# Reshaping a nanobody against acyl carrier protein

The target was an acyl carrier protein from Enterobacterales, one of a family of small proteins that shuttle acyl chains between enzymes.

Target sequence: MKTPQLADIIALLAETGDQDDSLQAELTVEDADKSLEELGFDSLALFNFAIMVEKEFGVHLSFDDLMNYRTISSLSDAIQHLFINRSEG

Starting nanobody: QVQLQESGGGLVQAGGSLRLSCAASGRTRGIALMGWFRQAPGKEREFVATINKVDNGIYYTDSVKGRFTISRDNAKNTVYLQMNSLKPDDTAVYYCAAARLSLGGYSDPESYHYWGQGTQVTVSS

Backbone model:
């Protein structure tokens, strides 16, 4: 499985918002440096995203990770680093 | 779930043009790739073109480069394939396909999660 790229992470984040009218209808790489709060992601949405990340990529995002990485780009970088290290589990 | 509906196929003389459309409906926010495959009788389904809507990456198979142009309308979740300078070898059923993630590569049909029913393109000599 290849390392998830920024575009894959954005697509998965967008998928978590399919049923949430407060979320931006389309996410692209142009949104990468916006805060997740500005994009409409609350704690529940980010928790659901973390579940999907573990399911799709085998990467565990802790609550502290979600609190620490507040833009798509920073969250994507964190996921990619965790993915590279996941093969030891 | 995502549903894909193709339109725009038909019969055209060699050298002519057609424009295919693929409208996506359902839970489309998580779709990263939308594109086109084709299958001629007795042949394997082959990659034609795809677009990554997250980063606007665009990819074509070599035999259509310079002749076909893929584009999309973000507001309508619709992807288009403008096919110019058509050749008899372009005759096939054209399928729209969509993928949630690009992890398996853009040219492999096994990487695509959703498929349309196909539209026939026939190019007469």
């Amino acid at each position: 499985m290849k390392t998830p790229q920024l575009a894959d992470i954005i697509a998965l984040l967008a998928e978590t918002g399919d049923q949430d009218d407060s979320l931006q209808a389309e996410l692209t790489v142009e949104d990468a440096d916006k805060s997740l709060e500005e994009l409409g992601f609350d704690s529940l949405a980010l928790f659901n995203f973390a579940i999907m990340v573990e399911k799709e990529f085998g990467v565990h995002l802790s609550f502290d990770d979600l609190m620490n990485y507040r833009t798509i780009s920073s969250l994507s970088d964190a996921i990619q680093h965790l993915f590279i290290n996941r093969s030891e589990g | 779930q995502v549903q894909l509906q193709e339109s725009g196929g038909g019969l055209v003389q060699a050298g002519g043009s057609l424009r295919l459309s693929c409208a996506a409906s359902g839970r489309t926010r998580g779709i990263a790739l939308m594109g086109w495959f084709r299958q001629a009788p007795g042949k394997e389904r082959e990659f034609v073109a795809t677009i990554n809507k997250v980063d606007n990456g665009i990819y074509y198979t070599d035999s259509v480069k310079g002749r076909f142009t893929i584009s999309r309308d973000n507001a309508k979740n619709t992807v288009y394939l403008q096919m110019n300078s058509l050749k008899p070898d372009d005759t096939a059923v054209y399928y729209c396909a969509a993928a949630r993630l690009s992890l398996g590569g853009y040219s492999d049909p096994e990487s695509y999660h959703y498929w349309g029913q196909g539209t026939q393109v026939t190019v007469s000599s």

The site lay along the target helix bearing Ala7, Asp8, Ala11 and Glu15, with neighboring loops and a second helix bearing Glu56 and Phe57. Residues are numbered sequentially along each chain, not by an antibody scheme.

All structures and binding outcomes were computed, and none was checked by experiment. Each step applied one or more swaps to the best design so far, and only improvements were carried forward.

## Step 1: V54G

The predicted effect of V54G on binding was strongly negative. In the binder's CDR2, Val54 had rested against target Ala7, Ile10 and Thr28 while hydrogen-bonding, backbone to backbone, with target Val29. The glycine variant could not be placed reliably, perhaps because it lost that packing and loosened the loop.

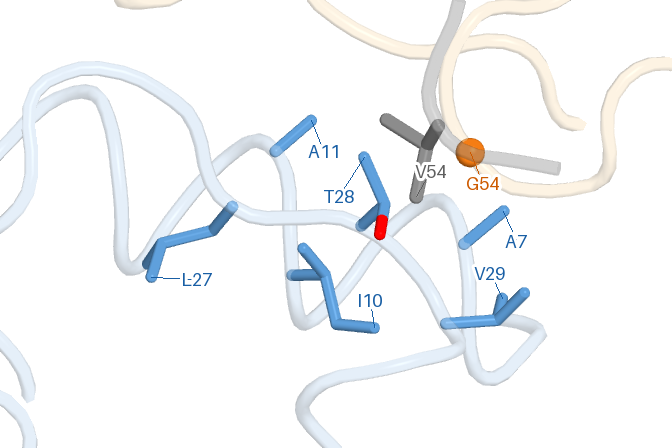
V54G laid onto the earlier pose, with the old residue in gray, the new in orange, and target residues including Ala7, Ile10 and Thr28 in blue. These views use one predicted model apiece and draw its polar contacts as dashes; the description keeps to bonds found in a majority of the models.

## Step 2: K53R

In predicted binding, K53R was an improvement over the best design so far, and it was kept. Both side chains only grazed target Glu26 and Thr28 from CDR2. Elsewhere, binder Leu101 gained contact with target Glu56, while binder Asp55 left target Val29. These shifts did not clearly explain the gain.

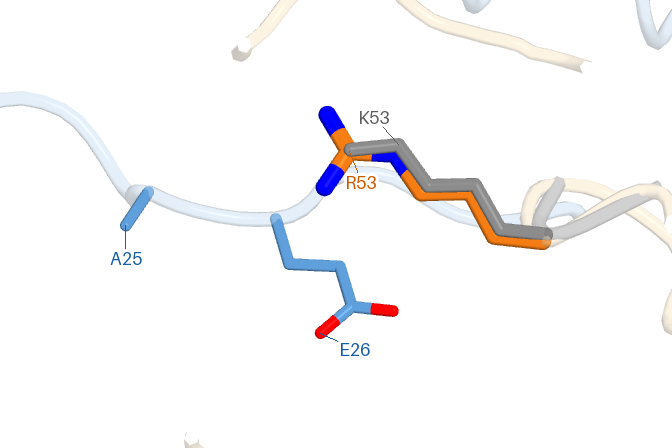
K53R beside target Ala25 and Glu26.

## Step 3: G30E

The G30E variant was predicted to bind far worse. Gly30, in CDR1, had lightly brushed target Ala11, Glu15 and Asp18, and glutamate left no dependable binding mode. Added bulk and repulsion from these acidic neighbors may both have contributed.

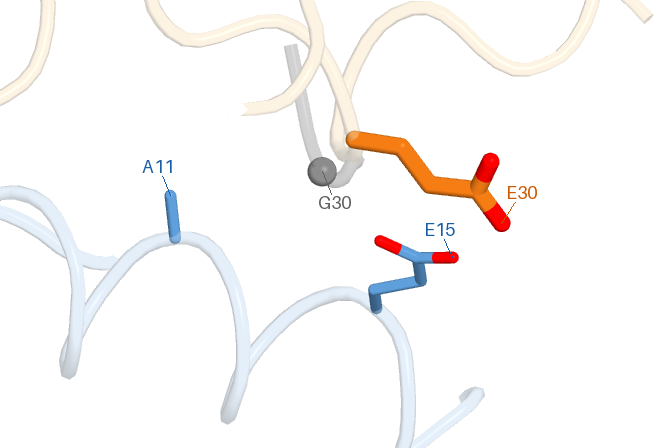
G30E beside target Ala11 and Glu15.

## Step 4: R100Y

The modelled effect of R100Y was strongly negative. From CDR3, Arg100 had formed salt bridges with target Glu15 and Glu56. Uncharged tyrosine cannot replace these, which probably explains why no convincing complex emerged.

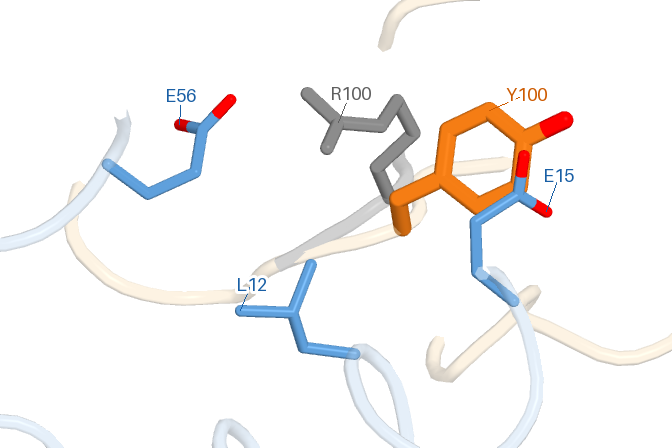
R100Y beside target Leu12, Glu15 and Glu56.

## Step 5: A32L

In computed binding, A32L improved on the best design so far and was carried forward. The CDR1 alanine had scarcely reached target Ala11, whereas leucine lay against Ala7, Asp8 and Ala11. It likely filled space left open by the helix's small alanines. Binder Leu103 also traded target Asp8 for Met1 and Phe57.

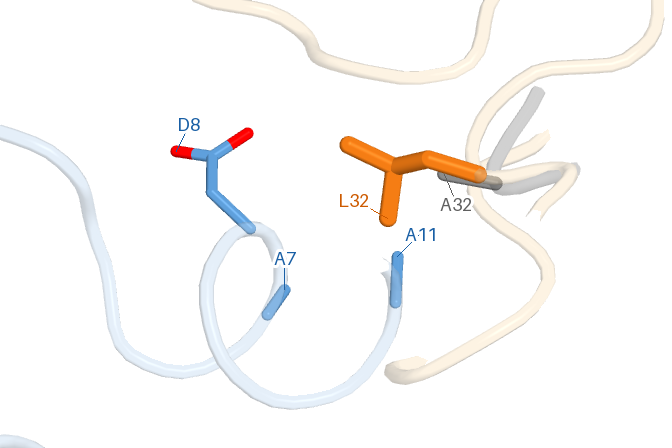
A32L beside target Ala7, Asp8 and Ala11.

## Step 6: L32F

The L32F variant was expected to bind much more weakly. Leucine's fit against target Ala7, Asp8 and Ala11 gave way to an uncertain placement, suggesting that a rigid aromatic ring was too large for the space.

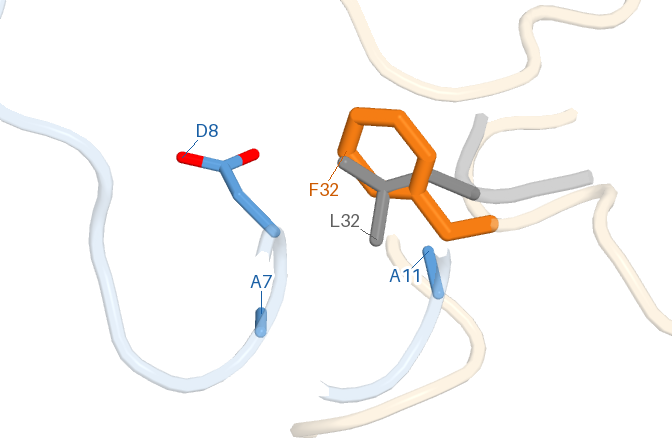
L32F beside target Ala7, Asp8 and Ala11.

## Step 7: L32A+L33F+I58T+Y106E

The predicted effect of L32A+L33F+I58T+Y106E was strongly negative, and no reliable complex resulted. Among the replaced binder residues, only Leu32 had touched the target steadily. Losing its packing plausibly hurt, but the other swaps could have disturbed the loops, so none could be singled out.

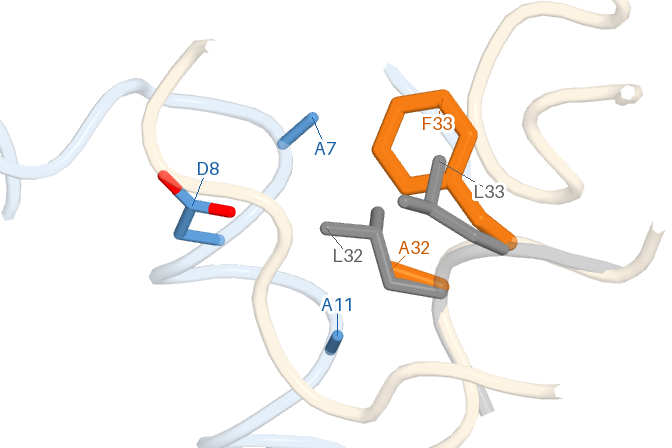
L32A and L33F with target Ala7, Asp8 and Ala11.

## Step 8: V54I+D55E+S102A+L103N

In modelled binding, V54I+D55E+S102A+L103N fell far behind the best design so far. Binder Val54 and Asp55 had met the target around Val29, binder Ser102 had hydrogen-bonded to target Asp8, and binder Leu103 had covered target Met1, Pro4 and Phe57. The variant had no trustworthy placement. Polar asparagine seems ill suited to that hydrophobic patch, although its effect was not isolated.

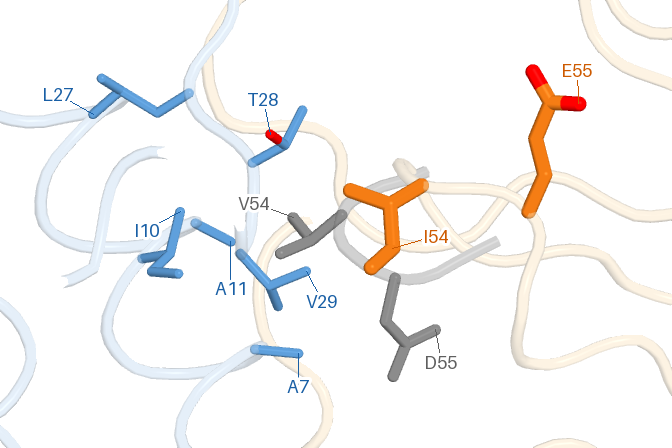
V54I and D55E laid onto the earlier pose, near target Ala7, Ile10, Thr28 and Val29.

## Step 9: V54T

The V54T variant was predicted to bind far worse. Threonine preserved the backbone bond to target Val29 and the packing against Ala7 and Ile10, but lost Thr28. Because threonine resembles valine in shape, the likely cost was placing a hydroxyl in a largely nonpolar niche.

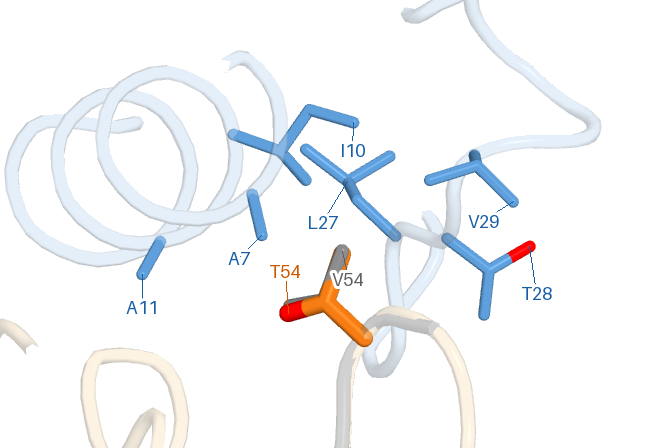
V54T among target Ala7, Ile10, Thr28 and Val29.

## Step 10: Y106E

The computed effect of Y106E was positive, and the swap was retained. Neither side chain at this CDR3 position contacted the target consistently. At target Asp8, binder Leu103 regained packing and a backbone hydrogen bond, while binder Ser102 lost its side-chain bond. The direct cause of the gain was unclear, but step 7 had evidently masked a useful swap.

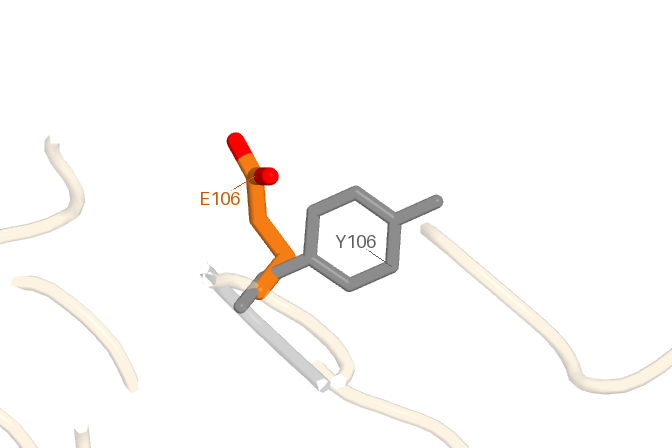
Y106E, with no target residue close enough to draw.

## Step 11: S111G

In predicted binding, S111G was neither a gain nor a loss, so serine stayed. This CDR3 position made no lasting target contact in either form. Target Asp8 merely exchanged its contacts with binder Leu103 for a hydrogen bond with binder Ser102.

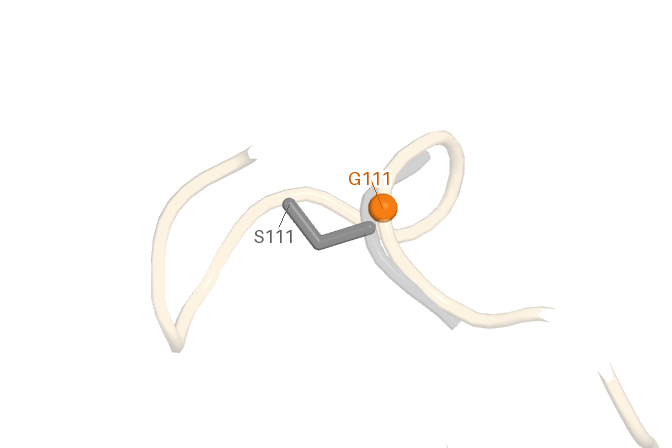
S111G, with no target residue within drawing range.

## Step 12: G30N

The G30N variant was modelled as binding much worse. Asparagine pressed against target Glu15, which glycine had only skimmed, and binder Ser102 regained its side-chain bond to target Asp8. These added contacts did not explain the loss. Together with G30E, it hinted that this loop benefited from glycine's backbone freedom.

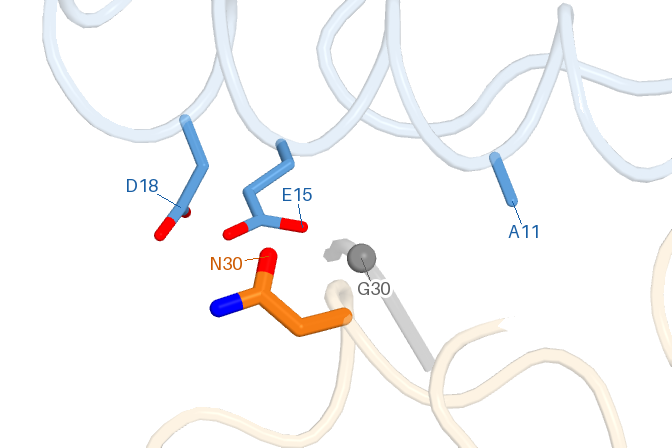
G30N beside target Ala11, Glu15 and Asp18.

## Step 13: R27D+G30K+R53K+S102A

The predicted effect of R27D+G30K+R53K+S102A was neutral, and the set was not adopted. Binder positions 27 and 29 lost their packing against target Asp18. Meanwhile, binder Lys30 leaned on target Glu15, binder Lys53 formed a salt bridge with target Glu26, and binder Ala102 kept the backbone bond to target Asp8.

Gains and losses may have cancelled. Glycine was therefore not indispensable at position 30, where lysine's positive charge perhaps compensated by suiting the acidic surface.

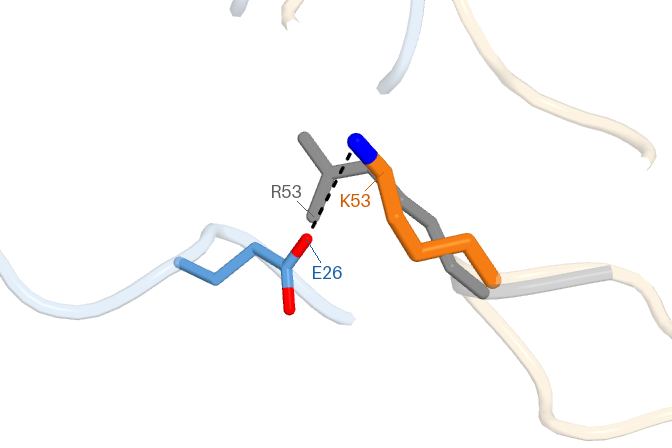
R53K beside target Glu26.

## Step 14: N56G+G104L+S107D+H113D

In modelled binding, N56G+G104L+S107D+H113D was an improvement, and all four swaps were kept. None of these CDR2 and CDR3 residues held a steady target contact, although Gly104 had brushed target Lys2.

The benefit may have come through their neighbors. Binder Arg53 gained a hydrogen bond to the backbone of target Leu27, and binder Ser102 recovered its side-chain bond to target Asp8. Binder Leu103 left Asp8 and paired its backbone with that of target Lys2. No single swap could be credited.

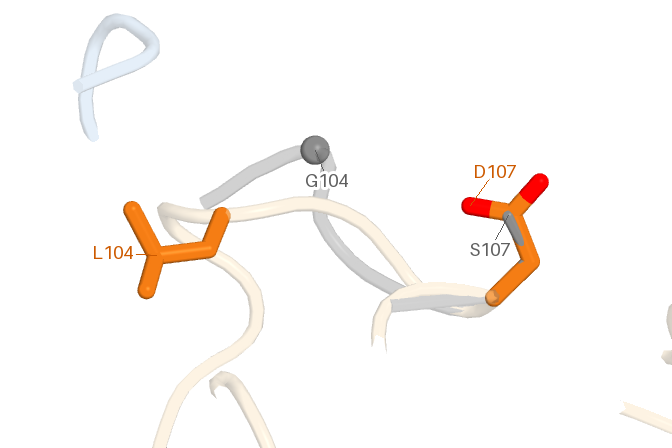
G104L and S107D, with the old binder laid onto the new pose and no target residue near enough to draw.

## Step 15: L32I

The L32I variant was predicted to bind far worse. Isoleucine still met target Ala7, Asp8 and Ala11, and binder Arg29 gained a salt bridge with target Asp21. However, binder Leu101 lost target Asp8, and binder Leu103 lost its backbone bond to target Lys2. Branching closer to the backbone may have nudged CDR3 out of place.

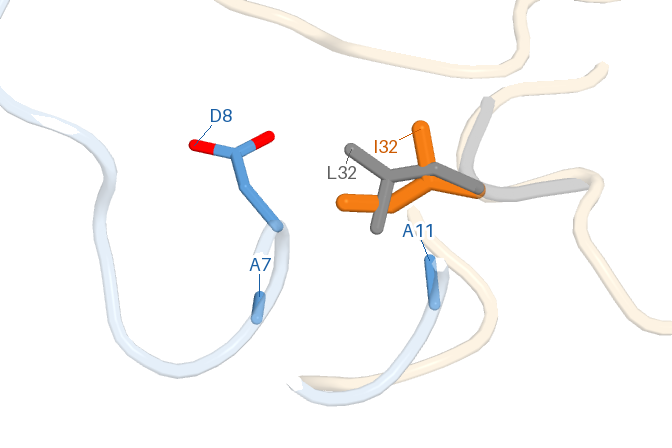
L32I beside target Ala7, Asp8 and Ala11.

## Step 16: P109A

The computed effect of P109A was neutral, so proline remained. Neither residue at this CDR3 position engaged the target steadily. Binder Arg29 acquired a salt bridge to target Asp21 and a hydrogen bond to the backbone of target Leu23, without evident benefit.

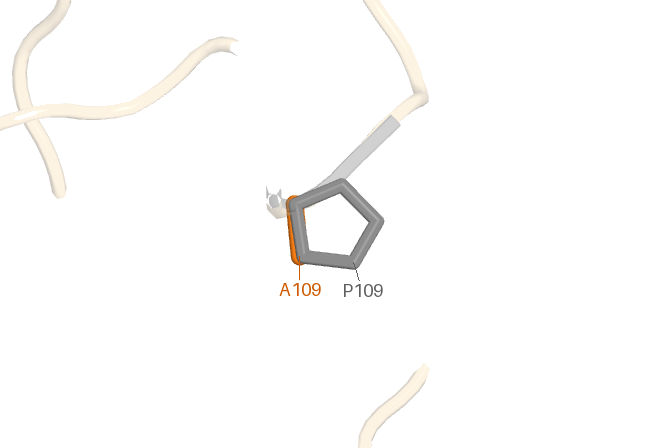
P109A, with no target residue close enough to show.

## The resulting design

The best design overall came from step 14 and carried A32L+K53R+N56G+G104L+Y106E+S107D+H113D. It was predicted to bind far better than the starting nanobody, with a confidently modelled interface.

Final sequence: QVQLQESGGGLVQAGGSLRLSCAASGRTRGILLMGWFRQAPGKEREFVATINRVDGGIYYTDSVKGRFTISRDNAKNTVYLQMNSLKPDDTAVYYCAAARLSLLGEDDPESYDYWGQGTQVTVSS

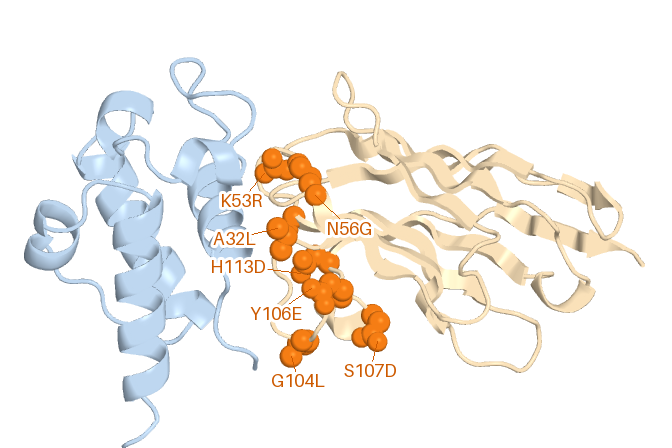
The final complex, with the target in pale blue, the binder in pale orange and side chains that differ from the start as orange spheres.

## What this target wants from a binder

The predictions favored precisely shaped nonpolar side chains against the target helix around Ala7: leucine at binder position 32 and valine at 54. Binder Leu101 and Leu103 extended the packing toward target Phe57, while binder Ser102 hydrogen-bonded to target Asp8.

Around this core, the favored design offered complementary charges. Binder Arg100 bridged target Glu15 and Glu56, binder Arg27 paired with target Asp18, and framework Arg72 paired with target Glu26. Binder Arg29 and Arg53 bonded to the backbone of target loops. Negative charge also had a place, since binder Glu106 ultimately formed a salt bridge with target Lys2.

The predictions argued against glycine or threonine at binder position 54, phenylalanine or isoleucine at 32, tyrosine at 100, and glutamate or asparagine at 30. Even conservative swaps could be costly in the core, whereas several loop positions outside it left room for improvement.